The target is an anti-sigma-B factor antagonist from Pseudomonadota.

Target sequence: MDISLHEDGARCAVALAGALDIYAAESLRAALLDALSRHAALDLDLSGVDEIDSAGLQVLMAAKALAGAEGGELTMRGHSPAVLEVLELTRLQGYFGDPVVELGAAAREGN

Starting nanobody, numbered sequentially along the chain: QVQLVETGGGLVQAGGSLRLSCAASGNISSFDIIGWYRQAPGKQRELVAAIIFEGVKAYADSVQGRFTISRDNAKNAVYLQMNSLTPEDTAVYFCNAISFRGRRISNRDDYWGQGTQVTVSS

All structures and outcomes here are computed predictions, and none has been tested in the laboratory.

The first step applies F53M+D110N to the starting nanobody, which serves as the template. F53, in CDR2, rests against the target's helical L57 and Q58, while D110, in CDR3, forms a salt bridge with target R91. The variant is predicted to bind far more weakly, and the model cannot place it reliably. Asparagine lacks the charge for that bridge and methionine lacks the flat ring, so either loss could be responsible.

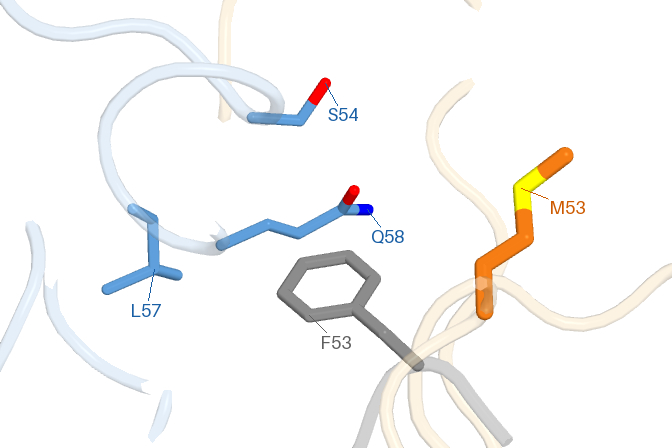
F53M beside target S54, L57 and Q58, with the old side chain in gray, the new one in orange and target residues in blue. Throughout, dashed lines are the polar contacts of just the one model drawn; the text follows the consensus of the predictions, so the two can differ.

Next comes I52W, at a CDR2 position where isoleucine touches the hydrophobic target residues M61 and L92. Computed binding drops steeply, and no dependable complex emerges. Tryptophan is also hydrophobic, but its rigid double ring probably needs more room than this site offers.

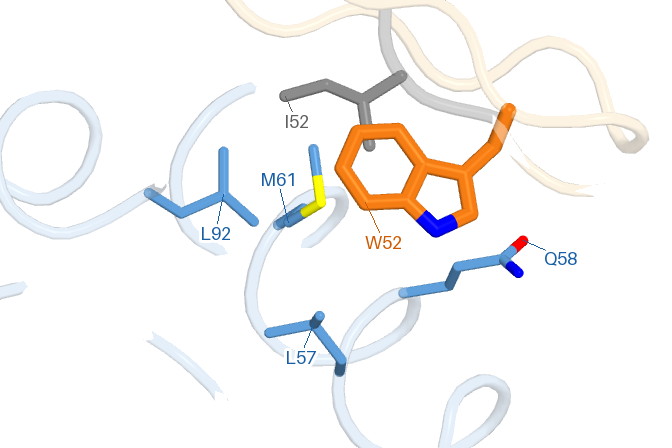
I52W with target L57, Q58, M61 and L92.

I33V+F100E changes two binder residues that lean on target T90: I33 in CDR1, and F100 in CDR3, which also reaches target S54. The pair is predicted to be severely damaging, leaving the binding position uncertain. Valine shortens one contact, while glutamate puts a charge where a nonpolar ring lay, which may be costly if it is shielded from water.

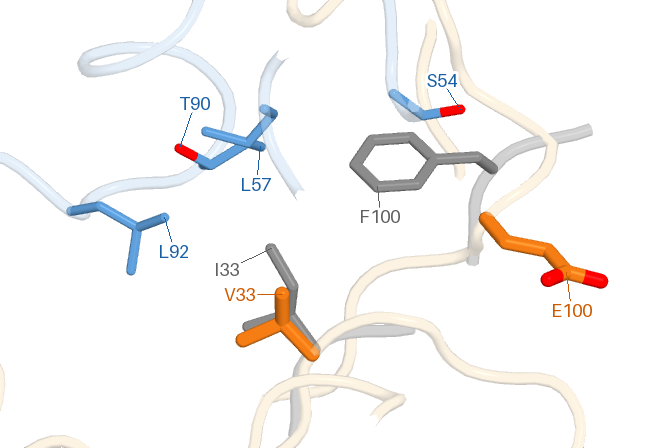
I33V+F100E, overlaid on the template's pose, with target S54, L57, T90 and L92.

In K57R+R108Y, the binder's CDR2 lysine only grazes target Y95, whereas its CDR3 arginine lies against target L89 and hydrogen bonds to that residue's backbone. The calculation strongly disfavors the variant and settles on no clear arrangement. K57R keeps its charge, so the more natural suspect is tyrosine, which cannot copy arginine's flexible reach, though neither is tried alone.

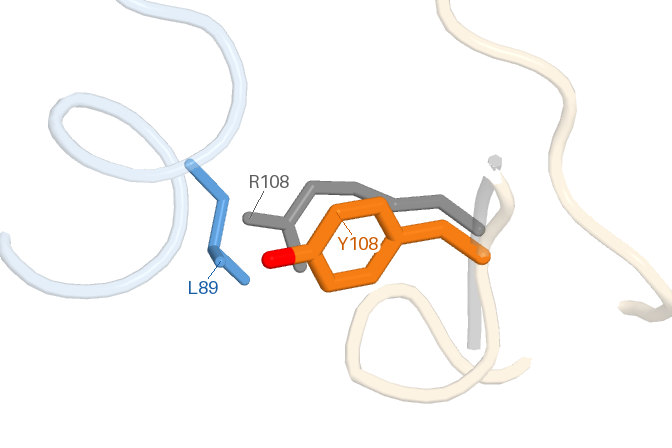
R108Y next to target L89.

The next step is V56I+R103L. In CDR2, V56 touches target M61 and A65. In CDR3, R103 lies over the target loop residues I22 and D53, forms a salt bridge with D53 and makes a backbone-to-backbone hydrogen bond with target S54. This variant is predicted to bind more tightly and becomes the template.

I56 now meets target M61 and A62, and the binder's framework L47 gains a contact with target G94. L103 gives up the salt bridge but keeps the other contacts, including the backbone bond. The gain comes even though binder R108 now sits near the like-charged target R91. Better nonpolar contact may outweigh an exposed ion pair, but the credit belongs to the two substitutions jointly.

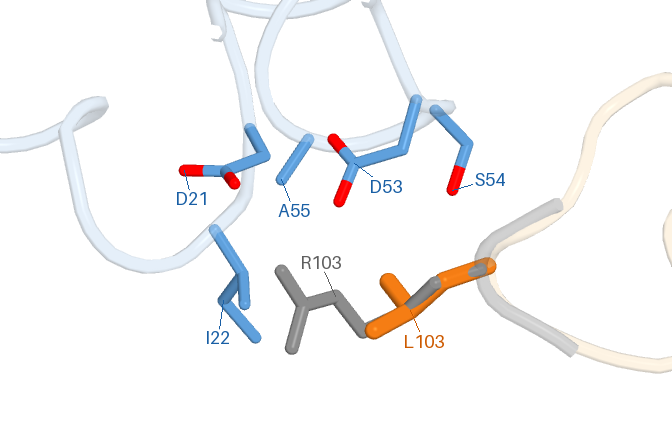
R103L among target D21, I22, D53, S54 and A55.

F53T+F100Y alters two phenylalanines of the binder, the first originally against target L57 and Q58 and the second against target S54 and T90. By the model, the variant is less likely to bind than the template.

The nanobody shifts. T53 hydrogen bonds to target Q58, and binder D61 gains a salt bridge with target K64. However, Y100 touches only target S54, binder I33 leaves target T90, and the framework's Y37 loses its bond to the backbone of target R91. The new polar contacts apparently fail to repay the losses around that part of the target.

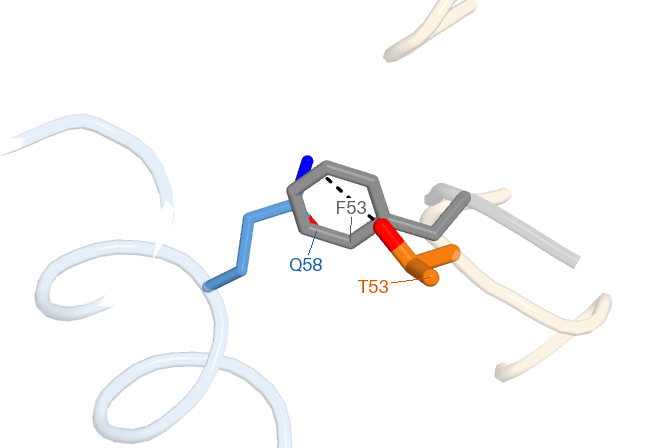
F53T near target Q58, with the old binder overlaid on the new pose.

I52L+K57L edits CDR2 at the isoleucine that contacts target M61 and L92 and at the lysine that skims target Y95. Computed binding goes up, and both substitutions join V56I and R103L in the template.

The pose moves, bringing L52 against target M61 and A62, while the binder's L57 only brushes target A65. Binder I33 trades target T90 for M61, and the framework's R45 comes against target R91 despite their like charges. Binder Y37 loses its bond to the backbone of that target arginine. Leucine's different branching may let the nanobody settle better around target M61, although the removal of the lysine could also contribute.

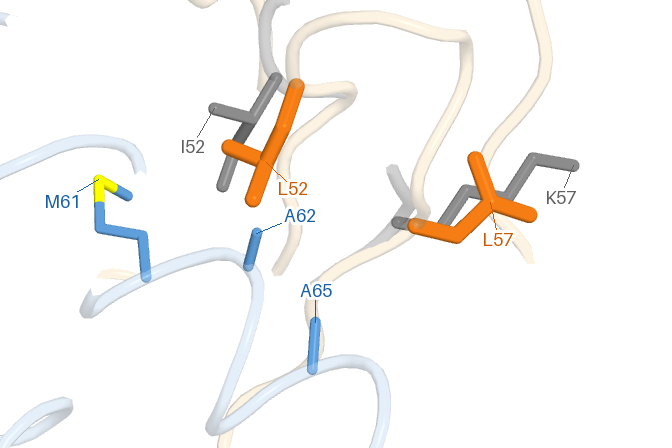
I52L+K57L with target M61, A62 and A65, the old binder overlaid on the new pose.

A58T+R108L follows. The small A58 of CDR2 sits against target Y95, and binder R108 donates a hydrogen bond to the backbone of target L89. The variant is predicted to bind more weakly.

T58 still touches target Y95 and L108 rests on target L89, but a leucine side chain cannot make the hydrogen bond. The pose shifts, adding some nonpolar contacts while breaking a bond between binder Y37 and the backbone of target T90. Losing these polar anchors is a plausible cause, as is the extra bulk at binder position 58.

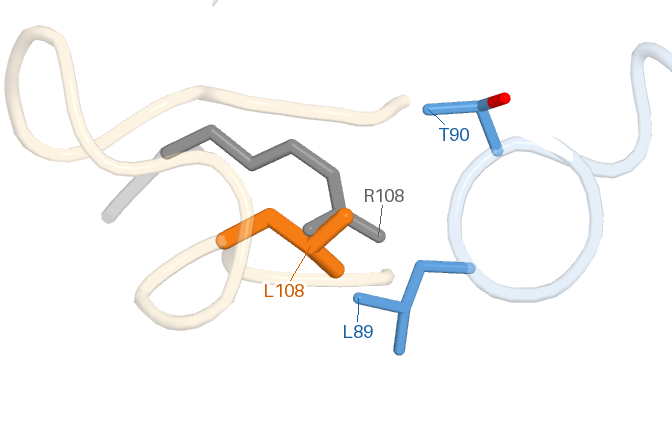
R108L beside target L89 and T90.

L52D+D109Y replaces the binder leucine lying on target M61 and A62, together with a CDR3 aspartate that has no lasting contact with the target. The combination is predicted to be very damaging, and the model finds no convincing way to dock it. A carboxylate pressed against methionine and alanine would shed water without gaining a partner, making L52D the likelier cause. An effect of D109Y on the loop's shape remains possible.

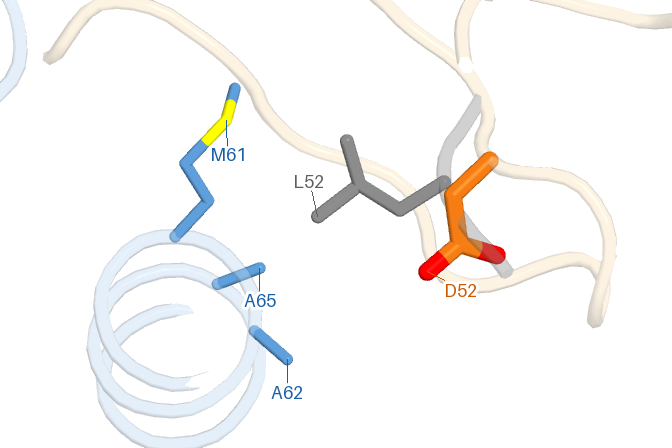
L52D, overlaid on the template's pose, with target M61, A62 and A65.

With I33T+L103M, the residues replaced are the CDR1 isoleucine on target M61 and the CDR3 leucine that covers target I22 and D53 and bonds through its backbone to target S54. Computed binding goes down. M103 preserves the leucine's contacts, whereas T33 no longer holds steadily to the target. That points toward the smaller, more polar threonine leaving target M61 less well covered, without clearing the methionine.

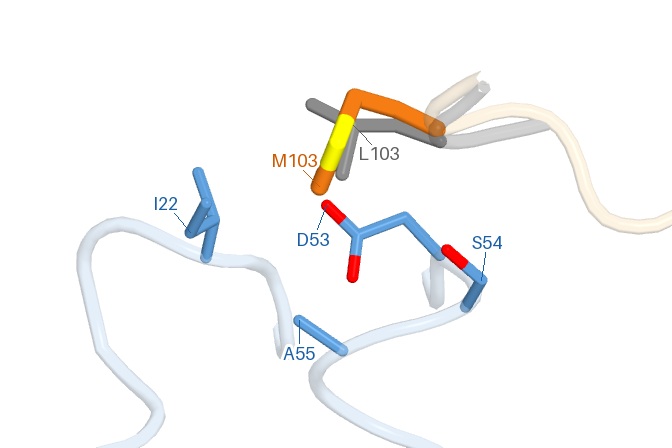
L103M with target I22, D53, S54 and A55.

I105P acts alone on a CDR3 residue nestled among target D53, S54, L57 and V86. It is heavily disfavored by the calculation, which yields no trustworthy complex. Proline has less reach than isoleucine, restricts the backbone and lacks an amide hydrogen. It probably underfills this partly hydrophobic site, distorts the loop, or both.

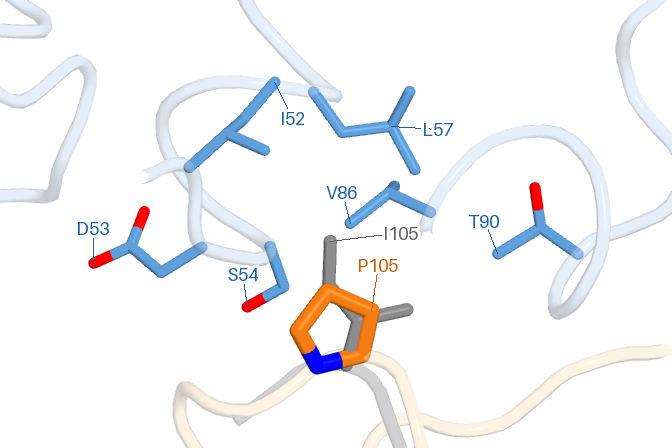
I105P surrounded by target I52, D53, S54, L57, V86 and T90.

I56M+F100H changes binder I56, now against target A62 and L66, and binder F100, now against target S54 and Q58. The variant is much less likely to bind, by the model, and its placement is unresolved. Histidine is smaller and more polar than phenylalanine, and methionine is longer and more flexible than isoleucine. Either could loosen the fit along this target helix.

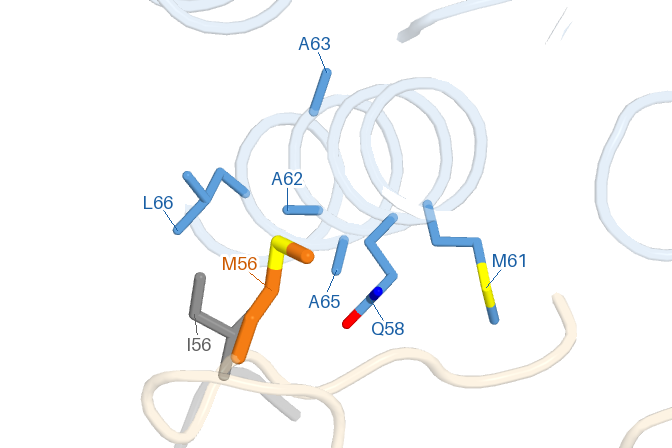
I56M, overlaid on the template's pose, with target Q58, M61, A62, A65 and L66.

D32Y+F100Y introduces tyrosine at a CDR1 aspartate that makes only glancing contact with target Q58, and at the CDR3 phenylalanine on target S54 and Q58. Computed binding falls sharply, with no reliable pose to inspect. Two enlarged side chains may crowd the area around target Q58. F100Y has now appeared in two disfavored pairs, which casts suspicion on its added hydroxyl without isolating it.

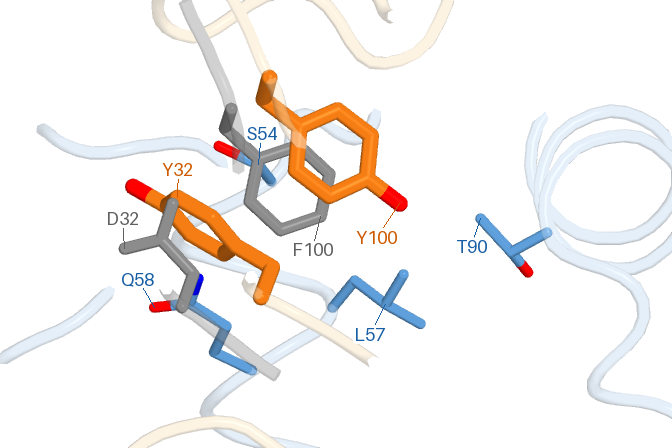
D32Y+F100Y with target S54, L57, Q58 and T90.

L52T is a single substitution of the binder leucine that spans target M61 and A62. The variant is predicted to bind much more weakly.

T52 keeps target M61 but no longer reaches A62, and the nanobody slides. Its I98 and F100 pick up target T90 and its I56 picks up target M61, while its I33 leaves M61 and its R45 leaves target R91. With tryptophan also disfavored on its own, this position seems to need a medium-sized aliphatic side chain to set the whole pose.

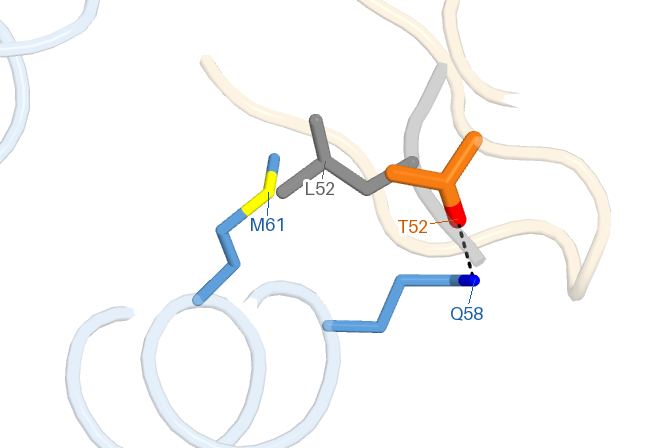
L52T with target Q58 and M61, the old binder overlaid on the new pose.

F53D+I105H pairs a change at the CDR2 ring touching target Q58 and A62 with one at the CDR3 isoleucine set among target D53, S54, L57 and V86. It is predicted to be highly damaging, and no credible binding mode results. A polar imidazole is probably a poor match for the target's leucine and valine, in keeping with the sensitivity seen for I105P. The new charge at binder position 53 may add to the cost.

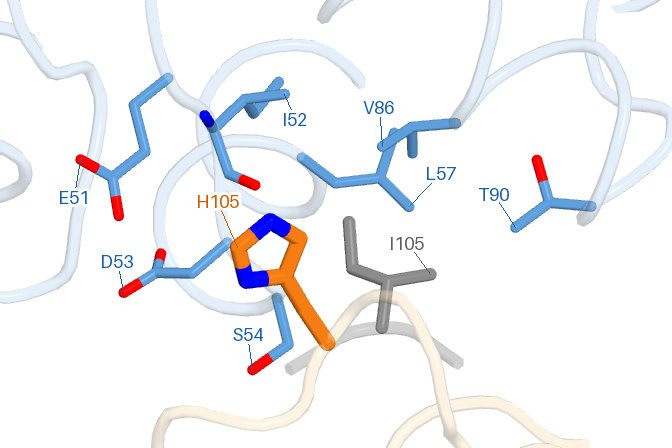
I105H amid target I52, D53, S54, L57, V86 and T90.

I56T changes only the CDR2 isoleucine that rests on target A62 and L66. It is predicted to be tolerated, with computed binding about level, and the template keeps isoleucine.

T56 retains target A62 but loses L66. Binder F53 also leaves target A62, and binder R45 no longer has its like-charge encounter with target R91. These changes may offset one another, or the contact with target L66 may simply matter little.

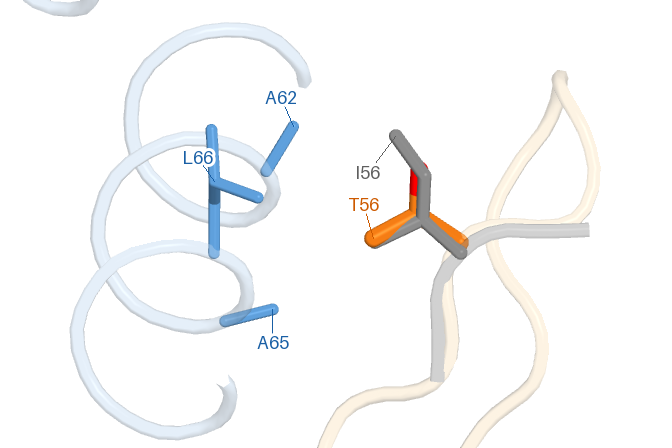
I56T alongside target A62, A65 and L66.

F53T returns, this time alone, replacing the binder phenylalanine that lies against target Q58 and A62. The calculation favors it, and it enters the template.

T53 has only a faint contact with target Q58, and the close approach of like charges between binder R45 and target R91 disappears. The contacts do not fully explain the gain, since I56T relieved the same repulsion without benefit. Perhaps a smaller residue lets its neighbors seat more comfortably. The earlier result with F53T+F100Y may therefore reflect the tyrosine or the different template.

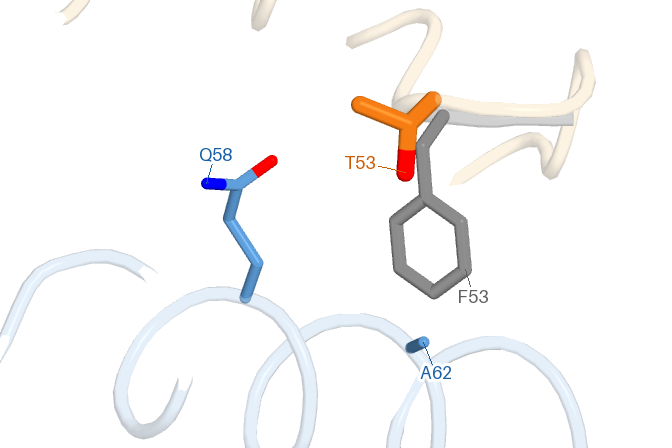
F53T next to target Q58 and A62.

L52W+A58L enlarges two CDR2 residues, the leucine on target M61 and A62 and the alanine on target Y95. The variant is far less likely to bind, by the model, which cannot position it with any assurance. Tryptophan at binder position 52 was already disfavored alone, so crowding there could suffice, and little can be concluded about A58L.

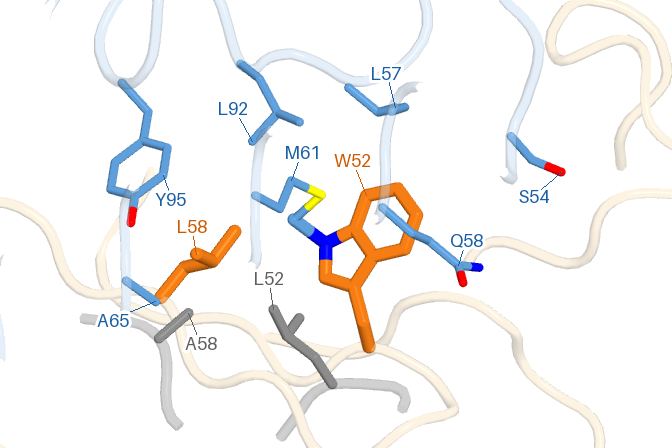
L52W+A58L with target L57, Q58, M61, A65, L92 and Y95.

The best design overall carries I52L+F53T+V56I+K57L+R103L. It is predicted to bind far more tightly than the starting nanobody, although its modelled interface is only moderately certain.

Final sequence: QVQLVETGGGLVQAGGSLRLSCAASGNISSFDIIGWYRQAPGKQRELVAAILTEGILAYADSVQGRFTISRDNAKNAVYLQMNSLTPEDTAVYFCNAISFRGLRISNRDDYWGQGTQVTVSS

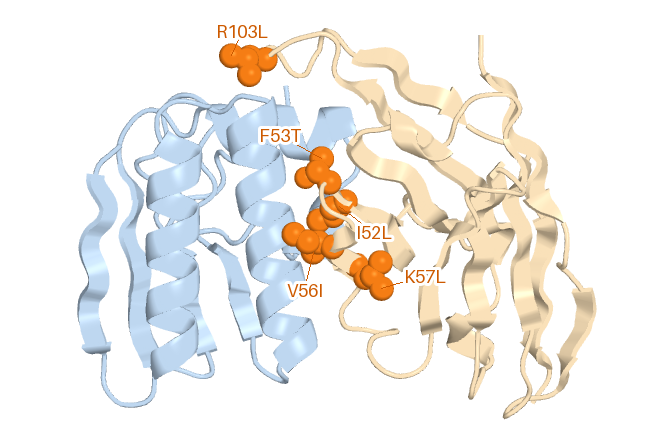
The whole final complex, with the target in pale blue, the binder in pale orange and the side chains that differ from the start as orange spheres.

Against this target, the predictions favor well-fitted aliphatic side chains at two sites. Around target M61 and A62, they favor leucine at binder position 52, supported by I33. At the patch formed by target D53, S54, L57 and V86, they favor keeping binder I105. Nearby, binder L103 covers target I22 and D53 and holds S54 through its backbone, so a salt bridge appears unnecessary there. Binder F100 is best retained, though its replacements were only tried in pairs.

The favored design also has polar anchors: binder R108 and Y37 bond to the backbone of target L89 and T90, and binder E54 and D61 form salt bridges with target R29 and K64. Their individual worth is untested. On the binder, position 53 is predicted to do better with a small threonine than with phenylalanine in the later template, position 56 accepts isoleucine or threonine, and alanine remains the safest choice at 58, facing target Y95. The predictions argue most clearly against tryptophan or threonine at binder position 52 and proline at 105. On the weaker evidence of paired substitutions, they also discourage a charge at 52, histidine at 105, polar replacements at 33 or 100, and removal of the arginine at 108.